Engineer: The target is a Rieske (2Fe-2S) protein from a Halobacteriales archaeon: MTQVLICHVDELPVGERKIVELEGKSIGVFNIEGKYYAASNTCPHRGGPVCTGRVGNELLADFVGVGLRVKEHFGPNLVLACPWHGWEFNMETGVHLGDPQISLPVYTVTVQDKEIFIEI

The starting minibinder is: QYLFEGLSREEARELFKRLFADFIERFGLSEKAVDEVFDQLIFPYSGMGFPKQYMYRLAKNQLRNLIRRLRQ

The predicted pose of the binder on its target:
Amino acid sequence: MTQVLICHVDELPVGERKIVELEGKSIGVFNIEGKYYAASNTCPHRGGPVCTGRVGNELLADFVGVGLRVKEHFGPNLVLACPWHGWEFNMETGVHLGDPQISLPVYTVTVQDKEIFIEI
Amino acid sequence: QYLFEGLSREEARELFKRLFADFIERFGLSEKAVDEVFDQLIFPYSGMGFPKQYMYRLAKNQLRNLIRRLRQ
Repeated sequence: MTQVLICHVDELPVGERKIVELEGKSIGVFNIEGKYYAASNTCPHRGGPVCTGRVGNELLADFVGVGLRVKEHFGPNLVLACPWHGWEFNMETGVHLGDPQISLPVYTVTVQDKEIFIEI
Repeated sequence: QYLFEGLSREEARELFKRLFADFIERFGLSEKAVDEVFDQLIFPYSGMGFPKQYMYRLAKNQLRNLIRRLRQ
């Protein structure tokens, strides 16, 4: 495992993300409510820039009634949704929410002396 | 359980429009744009074995992506 320096913590404030190129890989690094995440920016579906997509809590839909009325609410898991075809991945594990055999590479993020590193 | 199981493309399109009718109206999405998104970006995935919950989210994500494209 090799640590690669990304930036100083002040360069990635809460709610922000950075897309970086490391060793031929496009990688998104996120600060979400004070926790850091890193994932490949290449969607396993068709190669779309998945890390430019929406991050949010998992949308849950309760189907009620005979008319297929839907009651929406949000679960605790963070999800990254690719902007090309809307494929969703668990932000922590990279696992696709529709098919657990599909995943997006994720990377461990560490902070040392206010500098952010990714383990590759 | 699959969201569009046993439905023709036309039946699935009508179900999709019913499920998201309030959303489509709220954002003023044209029938043509909505039909194209369904046909090109939602229905092709109906045979991939995705659970009903996931197909619903995929469909909503595609409408949100359409809104984003229209605002550029």

Analyst: Every structure and outcome here is a computational prediction, not an experimental measurement.

Engineer: What does L19Q, in the binder's first helix, do?

Analyst: It is predicted to be neutral. Leu19 rests against target Leu68, whereas glutamine hydrogen-bonds to that residue's backbone and touches Val70. The trade seems even, and the starting design remains the template for further changes.

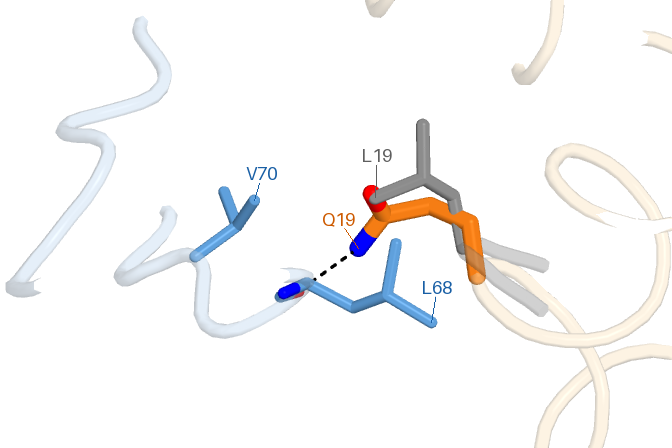
L19Q beside target Leu68 and Val70, with the old side chain gray, the new one orange and target residues blue. Throughout, dashed lines are the polar contacts of just the one model drawn; the description keeps to bonds found in a majority of the models.

Engineer: How about L19V with Y56D and R57F in helix 3?

Analyst: Predicted binding is reduced, with no reliable placement of the binder. In the template, Tyr56 covers target Leu59, Ala61, Phe63 and Val70 and hydrogen-bonds to Glu72, while Arg57 pairs with Glu58 and Glu88. Aspartate could repel Glu72, but the three changes cannot be separated.

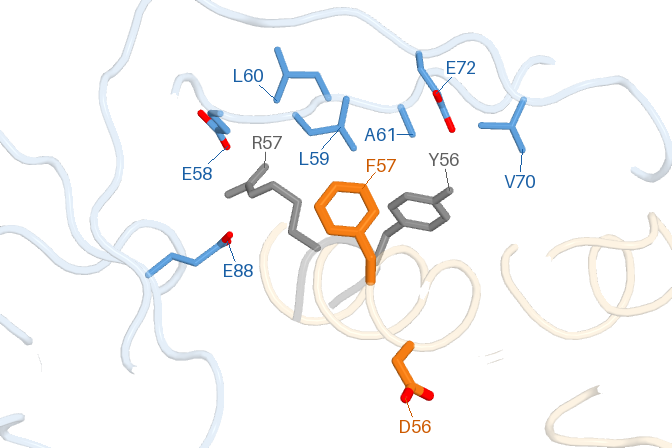
R57F and Y56D near target Glu58, Leu59, Val70, Glu72 and Glu88.

Engineer: And L19Y?

Analyst: That is computed to be favorable. Tyrosine trades the Leu68 contact for target Phe63, Gly67 and Val70, and hydrogen-bonds to the Gly67 backbone. Binder Leu15 and Arg18 also meet this loop, and Asp22 forms a salt bridge with target Arg69. The larger ring probably seats helix 1 better. This becomes the template.

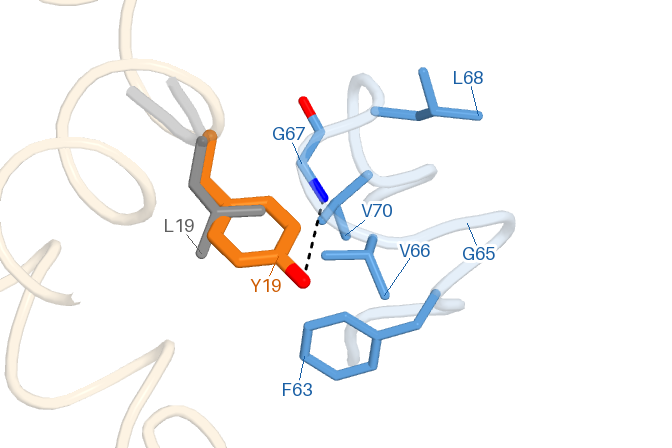
L19Y with target Phe63, Gly67, Leu68 and Val70.

Engineer: What about R18N, F50E and K60E?

Analyst: They are predicted to destabilize the complex severely, leaving its geometry uncertain. Binder Arg18 normally touches target Gly67, loop residue Phe50 lies on Trp87, His96 and Gly98, and Lys60 pairs with Glu72. Charging an aromatic contact and reversing a salt bridge could each be costly.

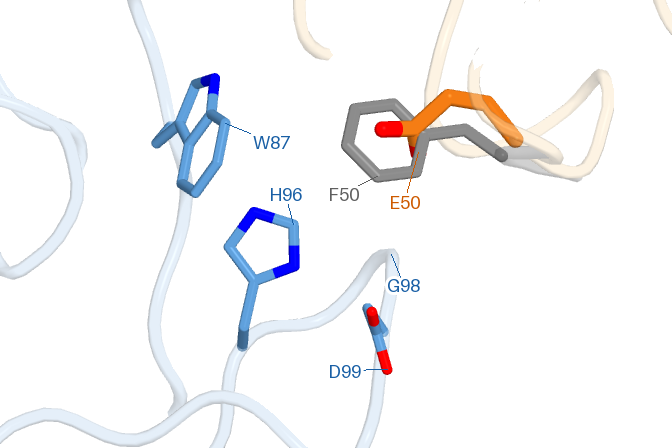
F50E, with the variant laid onto the earlier pose, near target Trp87, His96 and Gly98.

Engineer: Suppose Y45F, in helix 2, joins Q53M and K60E?

Analyst: Predicted binding is sharply reduced, and no dependable pose emerges. The template's Tyr45 touches target His45 and Trp87, and its Gln53 hydrogen-bonds to the Ala61 backbone. K60E again would set a negative charge against Glu72, making it a suspect, though it is never tested alone.

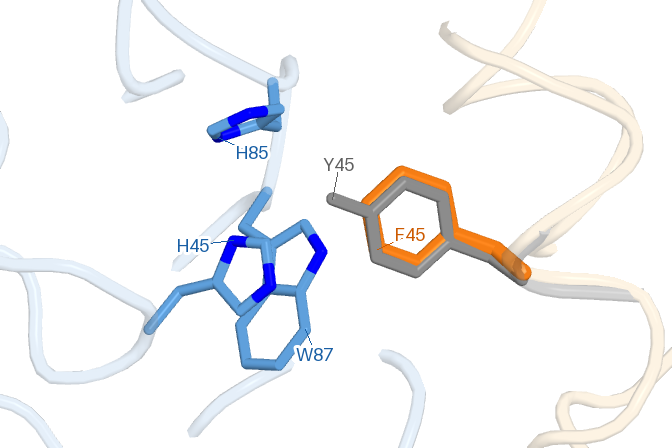
Y45F near target His45, His85 and Trp87.

Engineer: What happens with P51S, in the loop before helix 3?

Analyst: Predicted binding is unchanged. Proline touches target Gly98 and serine makes no lasting contact, so that touch appears dispensable. The template keeps proline.

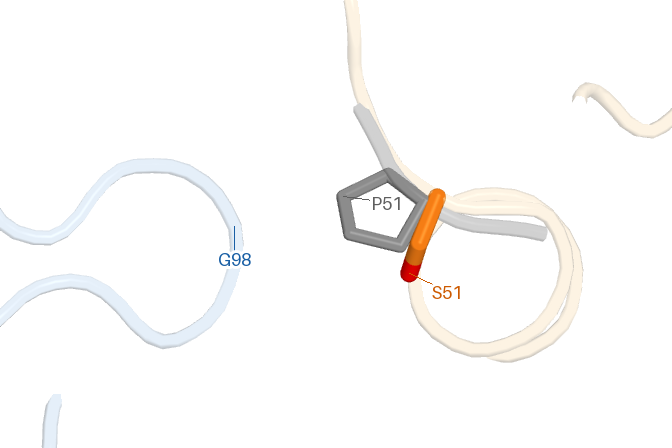
P51S beside target Gly98.

Engineer: And Y45L, K52Y and R57M?

Analyst: The set is computed to be strongly unfavorable. It replaces Tyr45's ring, Lys52's contact with target Phe63, and Arg57's salt bridges to Glu58 and Glu88. Without a trustworthy pose, the cause stays open.

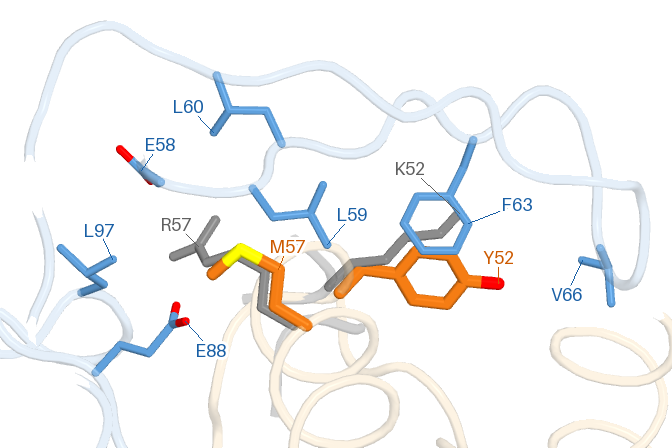
R57M and K52Y near target Glu58, Leu59, Phe63 and Glu88.

Engineer: How does R18L fare?

Analyst: It is predicted to be neutral and is not adopted. Leucine touches target Gly67 just as arginine does, suggesting that charge matters little here.

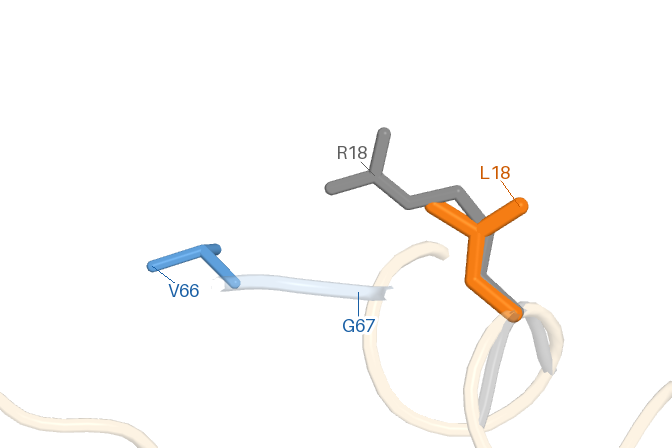
R18L beside target Val66 and Gly67.

Engineer: What about L41A, in helix 2?

Analyst: Predicted binding stays level. Leu41 only grazes target His85 and alanine has no stable contact, so little is lost. Leucine stays.

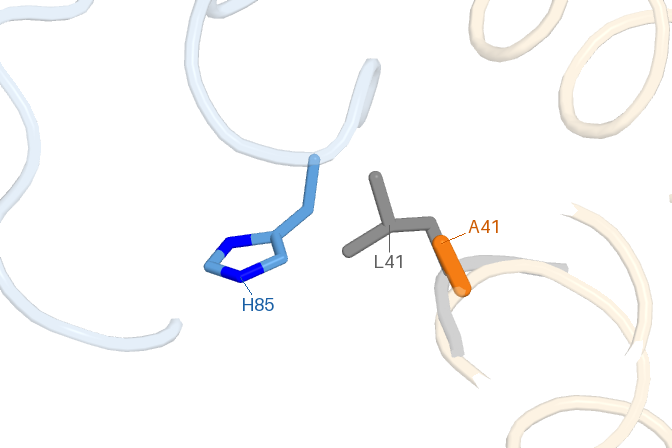
L41A near target His85.

Engineer: What do Y19Q, F50V and Y54N do together?

Analyst: They are predicted to be highly deleterious, with no convincing pose. Three binder rings go at once: Tyr19 from the target's Phe63 loop, Phe50 from Trp87, and helix 3's Tyr54 from His96, Leu97 and Gly98. Smaller side chains probably cannot cover those surfaces.

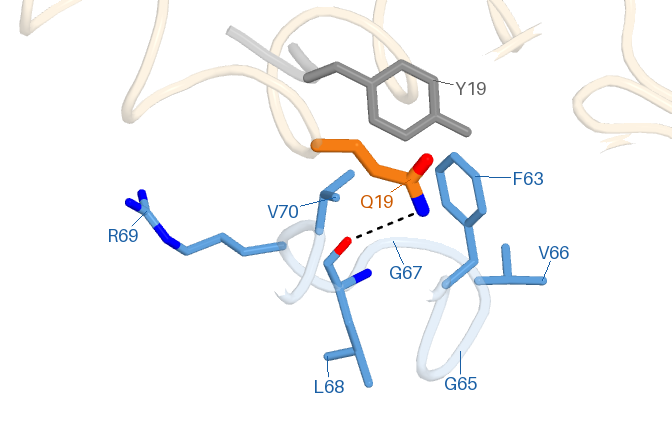
Y19Q with target Phe63, Gly67 and Val70.

Engineer: How about Q53M, R64Q and R68I, all in helix 3?

Analyst: This round is computed to be unfavorable. Met53 still touches target Leu60 and Ala61 but loses the backbone hydrogen bond. Gln64 replaces a like-charge encounter with target Arg54 by a hydrogen bond, and Ile68 brushes Arg54 instead of Pro83. Binder Lys60 also stops packing against Glu72. The losses may outweigh the relief of repulsion.

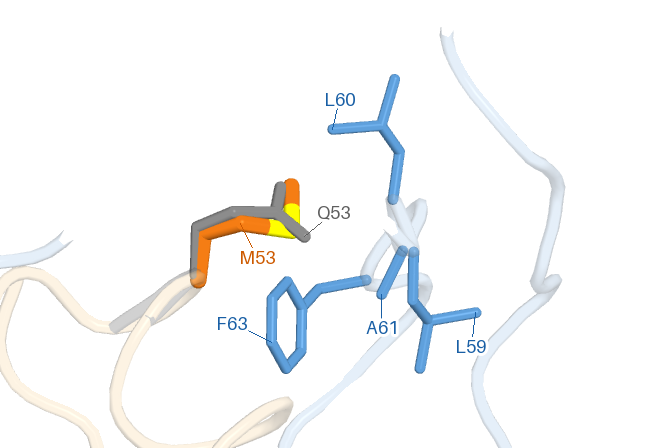
Q53M with target Leu59, Leu60, Ala61 and Phe63.

Engineer: And Y45Q, Q53L and Y56I?

Analyst: Predicted binding is greatly reduced, and the binder's placement is unreliable. Besides removing Tyr45's ring, they forfeit Gln53's hydrogen bond to target Ala61 and Tyr56's to Glu72. Isoleucine may also cover Phe63 and Val70 poorly, but no change is isolated.

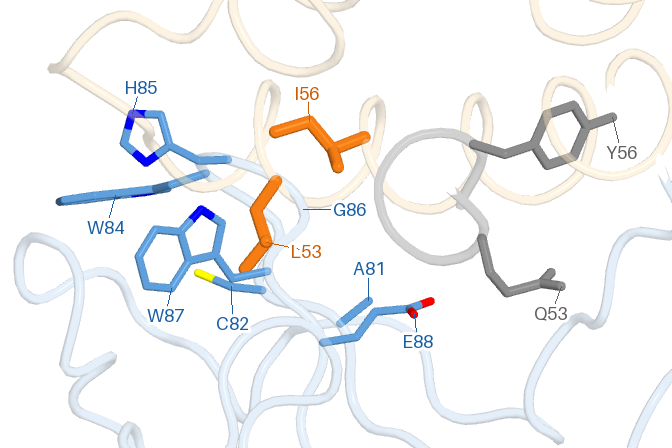
Y56I and Q53L, with the variant laid onto the earlier pose, near target Trp84, His85, Trp87 and Glu88.

Engineer: What about R18Q, Y45K and R64Q?

Analyst: Together they are predicted to be neutral, so the template stands. Gln18 still meets target Gly67, while Lys45 gives up tyrosine's contacts with His45 and Trp87, which hints that they are inessential. Gln64 only skims target Arg54, but binder Arg68 now approaches it, so repulsion may simply move.

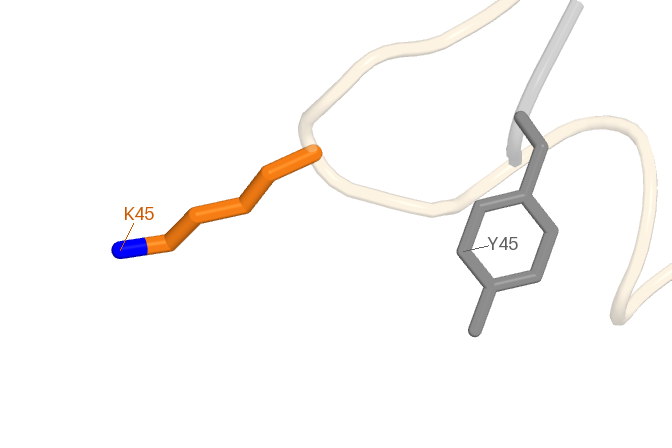
Y45K, with the old binder laid onto the new pose and no target residue close enough to draw.

Engineer: And Y19Q, Y54N and Q62M?

Analyst: The combination is predicted to destabilize the complex markedly, with no credible pose. Binder Gln62 loses the means to hydrogen-bond to the target's His85 backbone. Y19Q and Y54N also appear in an earlier large drop, which points toward the lost rings without proving it.

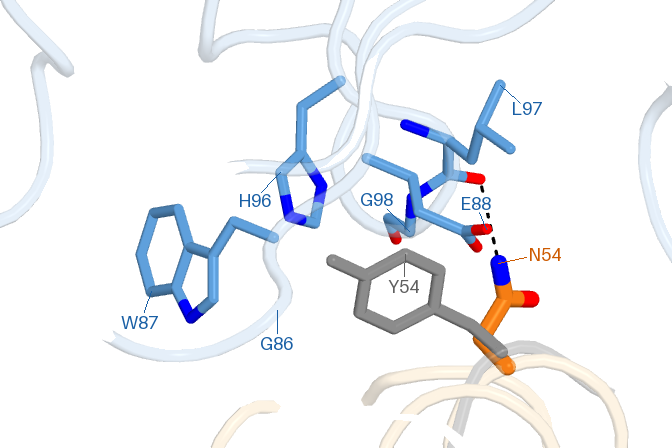
Y54N near target Glu88, His96, Leu97 and Gly98.

Engineer: What do E10D, Y45A and Y54F bring?

Analyst: Predicted binding is improved, and this becomes the template. Position 10, in helix 1, has no lasting target contact either way, and Ala45 drops tyrosine's contacts. Phe54 loses hydrogen bonds to target His96 and the Glu88 backbone but still lies on His96, Leu97 and Gly98. The ring seems to matter more than the hydroxyl, although the contacts do not explain the gain.

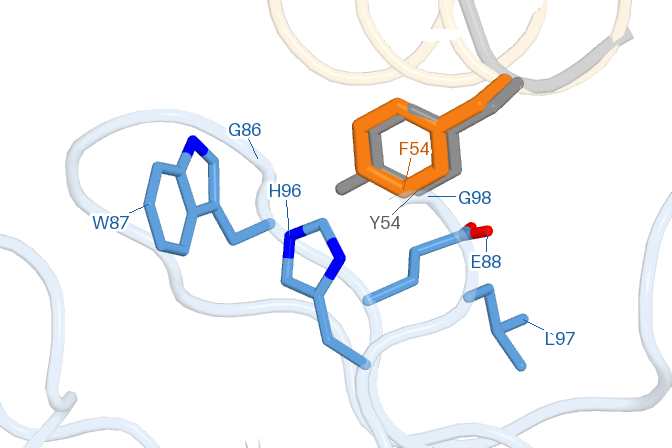
Y54F with target Glu88, His96, Leu97 and Gly98.

Engineer: How does R57I fare?

Analyst: It is predicted to stabilize the complex and is carried forward. Isoleucine gives up the salt bridges to target Glu58 and Glu88 and a hydrogen bond to the Leu59 backbone, yet still packs against Leu59 and Glu88. Binder Leu58 and Asn61 gain packing on Gly86, while Tyr56 leaves Leu59. A compact, branched side chain may let the helix settle better. Phenylalanine and methionine appear here only in unfavorable combinations, so not every hydrophobic residue need work.

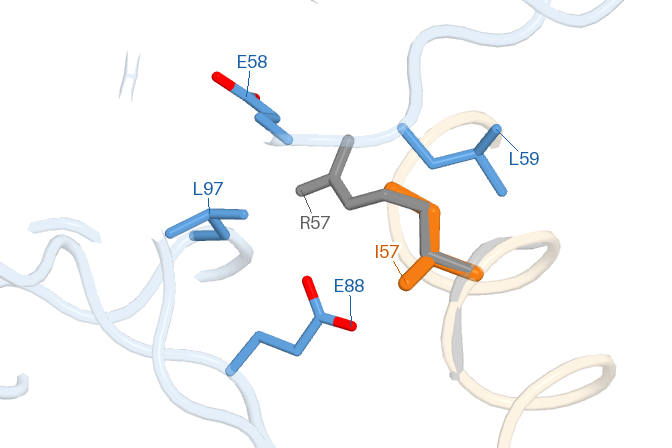
R57I with target Glu58, Leu59 and Glu88.

Engineer: What about Q62M, R64M and I67V, in helix 3?

Analyst: They are predicted to be beneficial and enter the template. Met62 stays against target His85 without the hydrogen bond, while Met64 and Val67 make no persistent target contact. Removing Arg64's charge near target Arg54 may help, but binder Arg68 now sits near it, and neither combination containing R64Q shows a gain. No single change can take the credit.

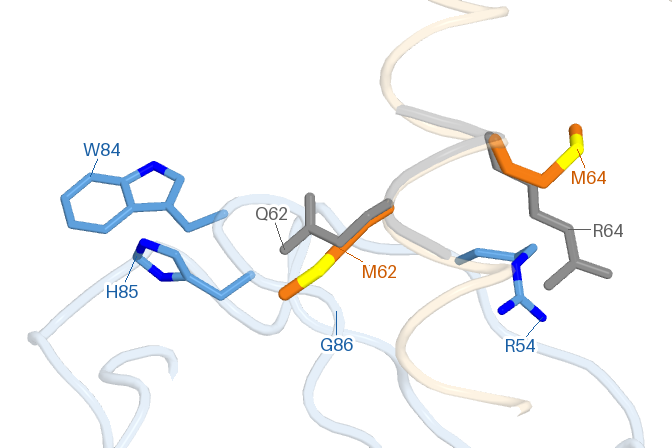
Q62M and R64M near target Arg54, Trp84, His85 and Gly86.

Engineer: Which design is best overall?

Analyst: This latest template, with a confidently modelled interface and predicted binding far better than the start. It carries E10D, L19Y, Y45A, Y54F, R57I, Q62M, R64M and I67V: QYLFEGLSRDEARELFKRYFADFIERFGLSEKAVDEVFDQLIFPASGMGFPKQFMYILAKNMLMNLVRRLRQ

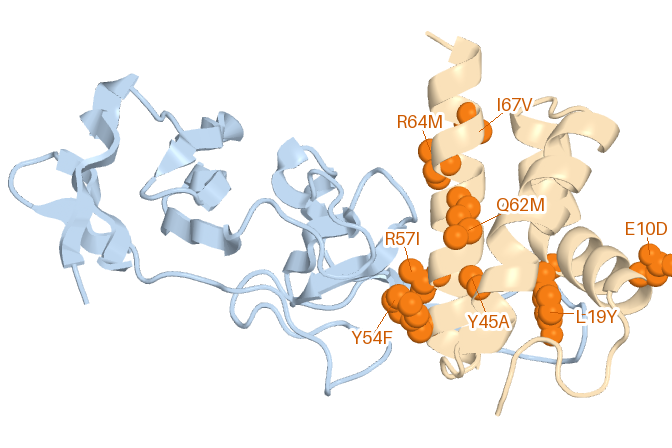
The final complex, with the target pale blue, the binder pale orange and side chains that differ from the start as orange spheres.

Engineer: What does this target want from a binder?

Analyst: The predictions favor aromatic cover on two patches. Binder Tyr19 and Tyr56 meet the target's Phe63 and Val70, adding hydrogen bonds to Gly67 and Glu72, while Phe50 and Phe54 cover the Trp87 and His96 to Gly98 surface. Isoleucine is favored over arginine at 57, against target Leu59. The best design also keeps Gln53, pairs Lys60 with target Glu72 and Asp22 with Arg69, and has Asn61 and Asn65 hydrogen-bonding to the target backbone. Binder positions 18, 41, 45 and 51 look tolerant.

The clearest single-change gains are L19Y and R57I. On the weaker evidence of combined changes, the predictions argue against shrinking those four rings, putting acidic side chains at 50, 56 or 60, or replacing Gln53 with a hydrophobic residue.